User: A binder for the bAvd-like domain-containing protein of candidate phyla bacteria faces helices that mix greasy side chains with charged ones. How can it cover the first without stranding the second?

Target, possibly a single domain: MNIVPHIPKGARYTIGARIENKLLDLLELGYIAYFSKKENKIEKVSECIFLLDTIKFIIPVAWDAKFVSHKQFEEISLKLEEIGRMLGGWKNKLENPEKKNRDFS

Starting minibinder: MSEIEKKFEEMEKLLKEIEKVPPEEAKKLRMKIALLTLESLELPMKSGDEKEFKKTLKRLIKIMKKVRKMAKKFEEEEEEEEEEEQ

The predicted pose of the binder on its target:
Amino acid sequence: MNIVPHIPKGARYTIGARIENKLLDLLELGYIAYFSKKENKIEKVSECIFLLDTIKFIIPVAWDAKFVSHKQFEEISLKLEEIGRMLGGWKNKLENPEKKNRDFS
Amino acid sequence: MSEIEKKFEEMEKLLKEIEKVPPEEAKKLRMKIALLTLESLELPMKSGDEKEFKKTLKRLIKIMKKVRKMAKKFEEEEEEEEEEEQ
């Protein structure tokens, strides 16, 4: 992942565009994580969780700046929490695979 | 029509509407697409359907790339309009 942390024009670039860009980054990273080799998947899923958490912190700022409505803020925040729980579950399964059970078939 | 396919149909409809509305309304429509993107991603993650997850991710990436392109285009047009007025 190649991130360039530039804030070129203060208030000229809307917080909404940042949310959209970060969401796209999350989708691309999730695609990479899904197709990563087993030894790399945990790291990539952790990167997805971090990126999702970044979006979670941006959303309240966008609401405070009136870029998103209260309803949009609530709906998006709820979905980010739900997806975060599923990513966390995915990571836990990778870290504690049931296949280490002695059932060999 | 599947629930995921209904959501993609709605997102494509919103993409067309964005081209026809003022910038402030376009921003609202783009956020609606973002919400639909999250909802569409959630469905195969819940079901554990790996084929649907892969297919859905690919489609969502295409849609969000269009959203990013439209958002960037609006920002460029706003800068040009300010220069012309001033």
């Amino acid at each position: 992942m190649n991130i360039v942390p530039h804030i070129p024009k203060g208030a000229r670039y809307t917080i909404g565009a940042r949310i959209e860009n970060k969401l796209l980054d999350l989708l691309e990273l999730g695609y990479i994580a899904y197709f990563s080799k087993k030894e790399n998947k945990i790291e990539k899923v952790s990167e997805c969780i971090f990126l999702l958490d970044t979006i979670k912190f941006i959303i309240p700022v966008a609401w405070d700046a009136k870029f998103v409505s209260h309803k949009q803020f609530e709906e998006i925040s709820l979905k980010l929490e739900e997806i975060g729980r599923m990513l966390g579950g995915w990571k836990n399964k990778l870290e504690n695979p049931e296949k280490k059970n002695r059932d060999f078939s | 029509m599947s629930e995921i396919e209904k959501k993609f149909e709605e997102m494509e409809k919103l993409l067309k509407e964005i081209e026809k509305v003022p910038p402030e309304e376009a921003k609202k429509l783009r956020m609606k697409i973002a919400l639909l993107t999250l909802e569409s991603l959630e469905l195969p993650m819940k079901s554990g359907d790996e084929k649907e997850f892969k297919k859905t991710l690919k489609r969502l990436i295409k849609i969000m790339k269009k959203v990013r392109k439209m958002a960037k285009k609006f920002e460029e047009e706003e800068e040009e309009e300010e220069e012309e007025e001033q």

Expert: The binder uses its second and third helices. Its Leu38 and Met45 meet a hydrophobic patch around target Ile83, its Leu57, Leu60 and Ile61 gather around target Leu27, and its Arg30 and Glu42 form salt bridges with target Glu20 and Lys79. All structures and outcomes here are computed predictions about the interface, not measurements.

User: What does K27F/T37F/M64R do?

Expert: Predicted affinity decreases sharply, and the candidate has no reliable placement. Originally, binder Lys27 touches target Phe67, while Thr37 and Met64 share target Leu23 and Leu27. Bulk or charge may be unwelcome on those leucines, but no mutation can be singled out.

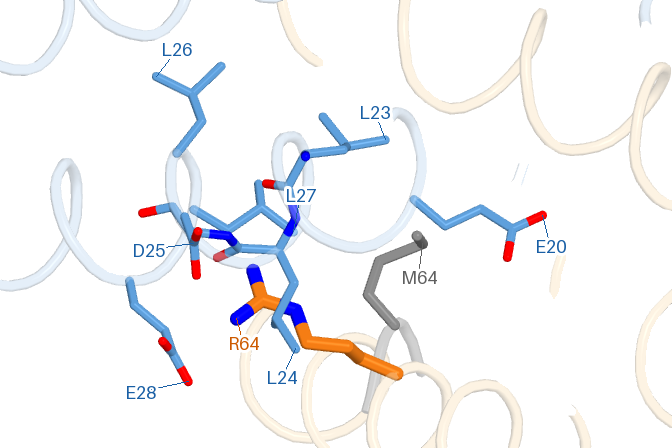
M64R overlaid on the starting pose near target Glu20, Leu23, Leu24 and Leu27, with the old side chain gray, the new orange and the target blue. These views use one predicted model apiece and draw its polar contacts as dashes; a bond that most other predictions lack is treated as absent in the text.

User: And K46M/F53R/I61V?

Expert: It ranks far worse than the start, again without a dependable pose. The original residues cover target Met86, Tyr34 and the Leu27 region, respectively. Trading a ring for a charge and shortening isoleucine plausibly erodes that packing.

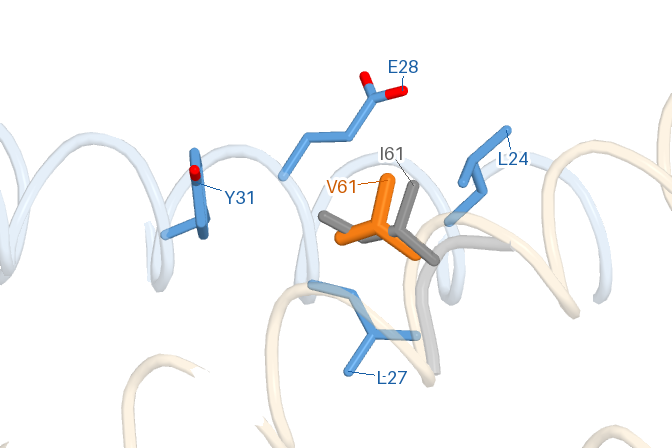
I61V beside target Leu24, Leu27, Glu28 and Tyr31.

User: What about F53W/L57N?

Expert: Predicted affinity increases, making this the current lead. In helix 3, Phe53 rests on target Tyr34, whereas the larger tryptophan reaches target Gly30 and Trp90, perhaps using the room glycine leaves. Binder Asn57 keeps target Tyr31 but loosens contact with target Leu27. The mutations share the credit.

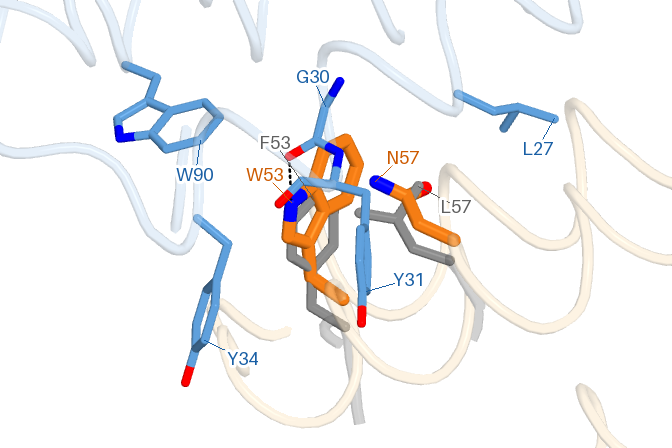
F53W/L57N among target Leu27, Gly30, Tyr31, Tyr34 and Trp90.

User: How does L38K/E81D fare?

Expert: Far worse than the current lead, with its pose uncertain. Binder Leu38 nestles against target Lys79, Leu80 and Ile83, while binder Glu81 has no consistent partner. Burying a positive charge beside a lysine is the likely problem, though that mutation is not isolated.

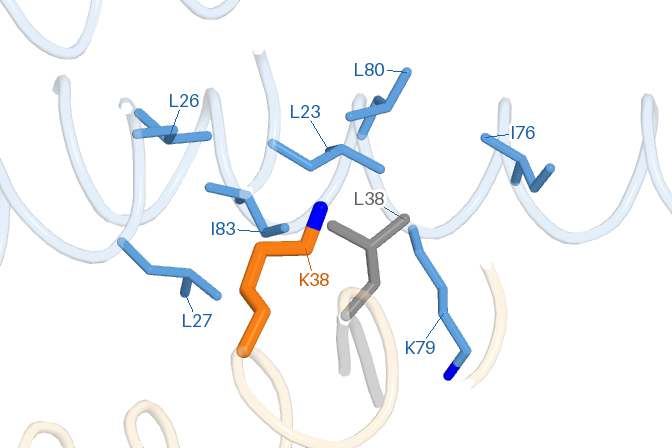
L38K facing target Lys79, Leu80 and Ile83.

User: What happens with E12K/K27L?

Expert: It ranks better and becomes the current lead. In helix 2, Lys27 by now lacks a lasting contact, and leucine settles on target Phe67, a natural partner for a nonpolar chain. Position 12, in helix 1, stays off the target, although an indirect contribution is possible.

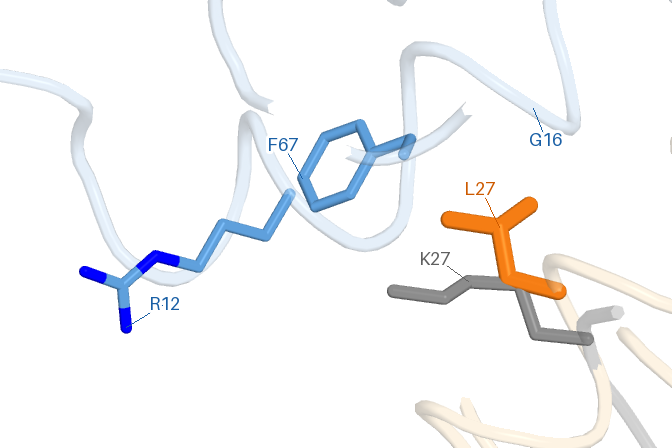
K27L near target Arg12, Gly16 and Phe67.

User: And E39Q/W53F?

Expert: Predicted affinity holds steady, so the current lead stays. Binder Gln39 touches target Lys79 as glutamate does, and Phe53 keeps target Gly30 while adding Tyr34. That casts doubt on tryptophan alone explaining the earlier gain.

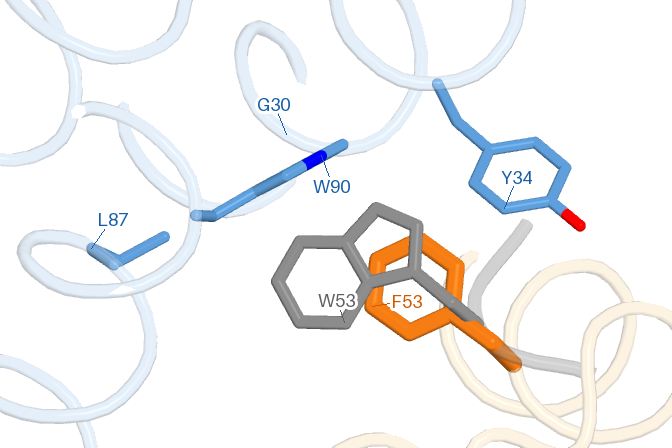
W53F beside target Gly30, Tyr34, Leu87 and Trp90.

User: What does L35A/W53S do?

Expert: The ranking hardly moves. Binder Ala35 keeps target Ile76 but loses Glu75, and Ser53 gives up target Gly30 and only grazes Tyr34. Neither large side chain seems essential, though new contacts from binder Thr37 and Glu42 may compensate.

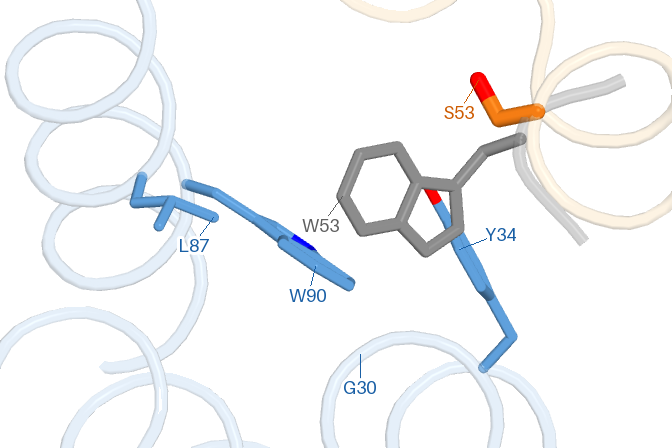
W53S with target Gly30, Tyr34 and Trp90.

User: How about K54E/N57M/E78A?

Expert: It ranks level with the current lead. Along helix 3, position 54 loses target Tyr34, Met57 meets the same target Leu27 and Tyr31 that asparagine now does, and Ala78 keeps target Tyr13 but forfeits a hydrogen bond to the target's Gly10 backbone. The effects may be small or may cancel.

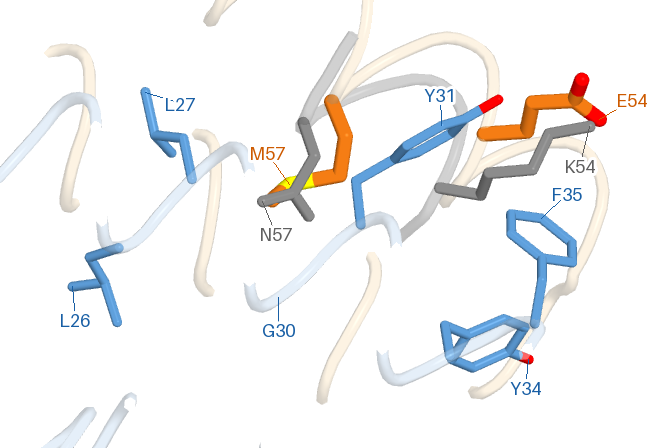
K54E/N57M near target Leu27, Tyr31, Tyr34 and Phe35.

User: And N57L/E75A?

Expert: Predicted affinity is essentially unchanged. Binder Leu57 also covers target Leu27 and Tyr31, suggesting that this spot accepts polar and nonpolar chains. Binder Glu75 only brushes target Tyr13 and Ala17, so alanine has little to lose.

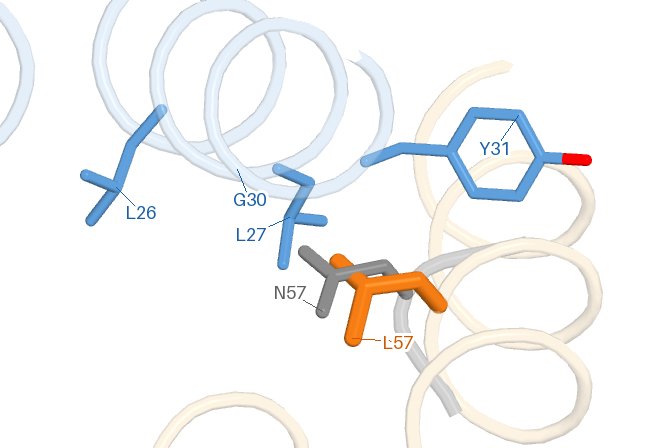
N57L beside target Leu27 and Tyr31.

User: What comes of K32S/E42H/M64Y?

Expert: It ranks about the same. Binder His42 replaces the salt bridge to target Lys79 with a hydrogen bond, Tyr64 loses methionine's hold on target Glu20 and Leu24, and position 32 still skims target Gln72. The pose shifts, bringing binder Met1 and Ile4 onto target Tyr31, so individual effects are hard to read.

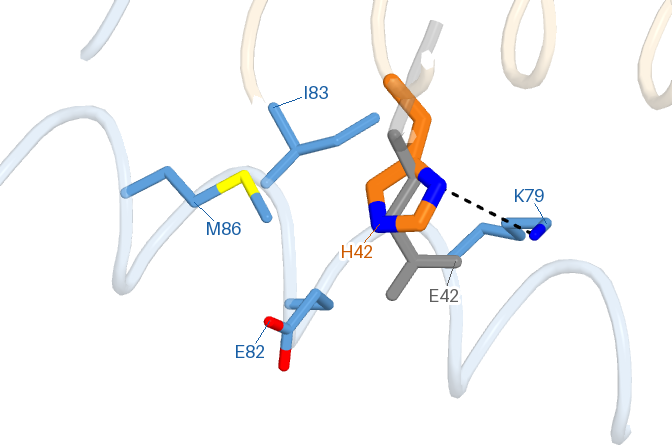
E42H among target Lys79, Glu82, Ile83 and Met86.

User: What about A34V/K54A/E78A?

Expert: Predicted affinity increases, and this candidate takes over as the current lead. In helix 2, Ala34 scarcely reaches target Leu23, whereas valine presses against both Ile19 and Leu23. Binder Ala54 keeps target Tyr31 and Tyr34 but releases Phe35, and Ala78 again drops the backbone hydrogen bond. Filling a hydrophobic gap with valine is a plausible explanation, but no candidate tests it alone.

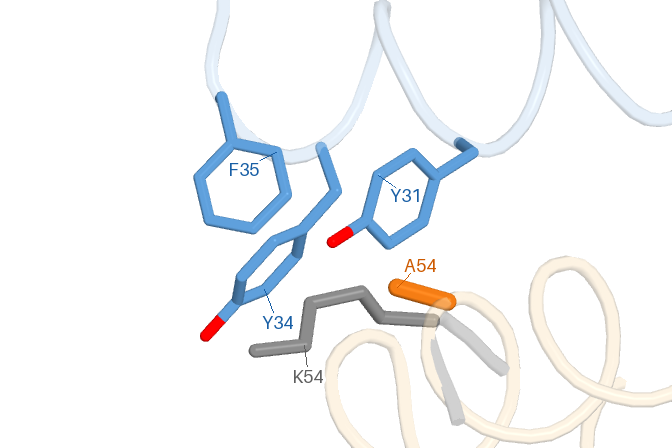
K54A against target Tyr31, Tyr34 and Phe35.

User: And K65R/E75I?

Expert: There is no real change in rank. Binder Arg65 keeps target Leu24 and adds a salt bridge to Glu28, while Ile75 keeps target Tyr13 and adds Thr14. Contacts lost at target Arg12 and Gln72 may offset these gains.

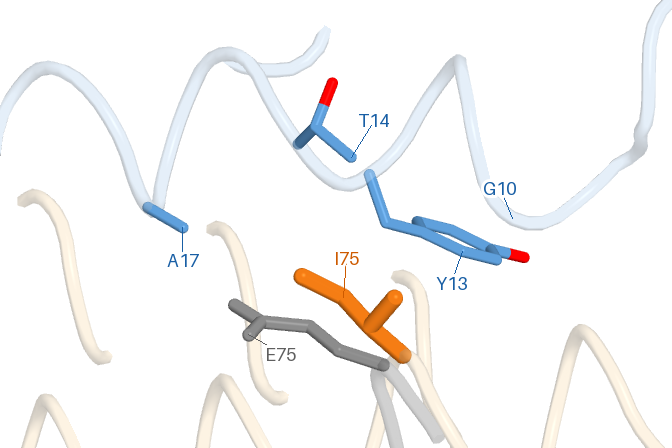
E75I near target Gly10, Tyr13, Thr14 and Ala17.

User: What does E39Q/E75I give?

Expert: Much the same predicted affinity. Binder Gln39 stays on target Lys79, and Ile75 again adds target Thr14 as packing on Arg12 fades. The charge at binder position 39 looks dispensable.

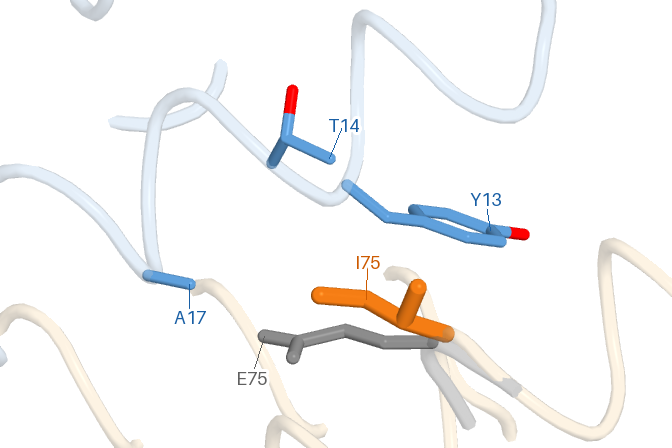
E75I beside target Tyr13, Thr14 and Ala17.

User: How does E24H/L38I/D49V do?

Expert: Predicted affinity decreases. Binder His24 loses glutamate's salt bridge to target Arg12, Ile38 exchanges target Ile83 for Leu23, and loop residue 49 loses a faint contact with target Phe104. The missing ion pair or isoleucine's different branching could each matter.

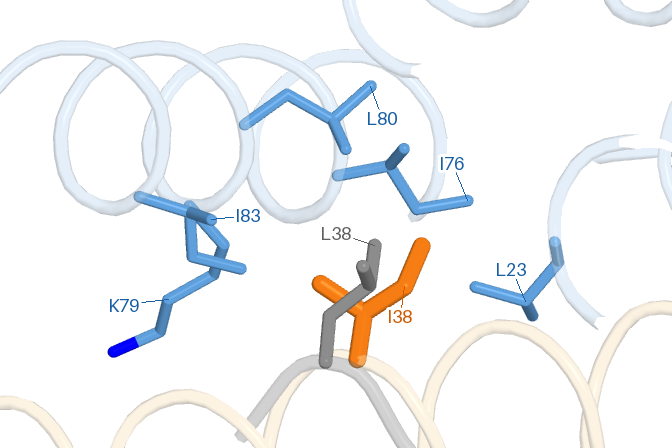
L38I among target Leu23, Lys79, Leu80 and Ile83.

User: And E42D/E75I?

Expert: It roughly ties the current lead. The binder's shorter Asp42 stops packing against target Glu82 and Met86 but preserves the salt bridge to Lys79, and Ile75 remains on target Tyr13. Glutamate's extra reach appears unnecessary here.

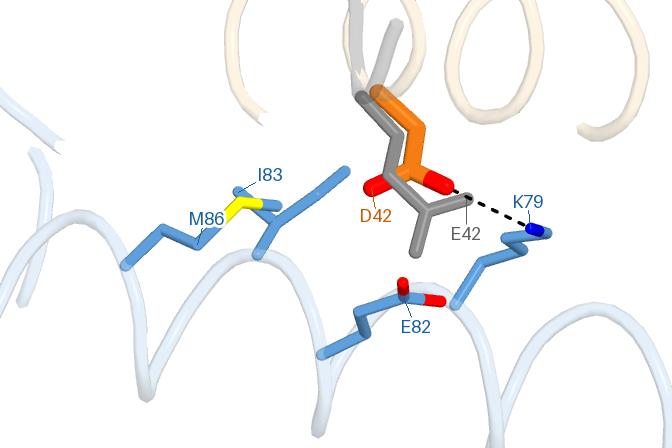
E42D facing target Lys79, Glu82 and Met86.

User: What about S40T/R68K?

Expert: Predicted affinity stays about level. Binder position 40 has no stable partner either way. Binder Arg68 makes a salt bridge to target Glu20 and a hydrogen bond to Asn21, whereas lysine only grazes target Asn21 and Leu24. The contacts do not explain why this costs so little.

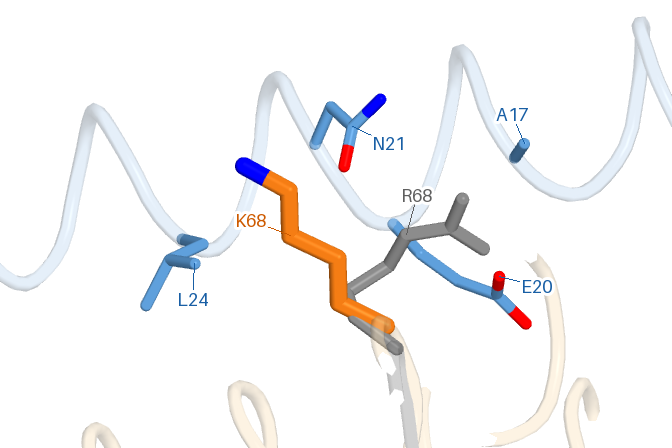
R68K near target Ala17, Glu20, Asn21 and Leu24.

User: Which design is best overall?

Expert: The one carrying E12K/K27L/A34V/F53W/K54A/L57N/E78A. It ranks far better than the start, and its interface is predicted with confidence.

Sequence: MSEIEKKFEEMKKLLKEIEKVPPEEALKLRMKIVLLTLESLELPMKSGDEKEWAKTNKRLIKIMKKVRKMAKKFEEEAEEEEEEEQ

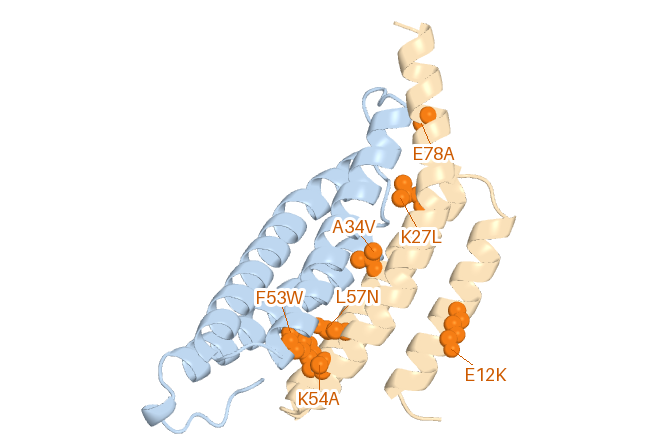
The final complex, with the target pale blue, the binder pale orange and the mutated side chains as orange spheres.

User: So what does this target want from a binder?

Expert: The predictions favor a fitted hydrophobic face with charges around it. On binder helix 2, that means Leu27 on target Phe67, Val34 on target Ile19 and Leu23, and Leu38 and Met45 around target Ile83. On helix 3, Leu60 and Ile61 cover target Leu27, and Met64 covers target Leu23. Binder Glu24, Arg30 and Glu42 pair with target Arg12, Glu20 and Lys79, respectively.

Binder Trp53 and Asn57 improve the ranking as a pair, yet both positions accept alternatives, as do 39, 42 and 75. The changes to avoid, each seen only alongside other mutations, are positive charge at 38, 53 or 64, phenylalanine at 27 or 37, a shorter chain at 61, isoleucine at 38, and loss of the acid at 24.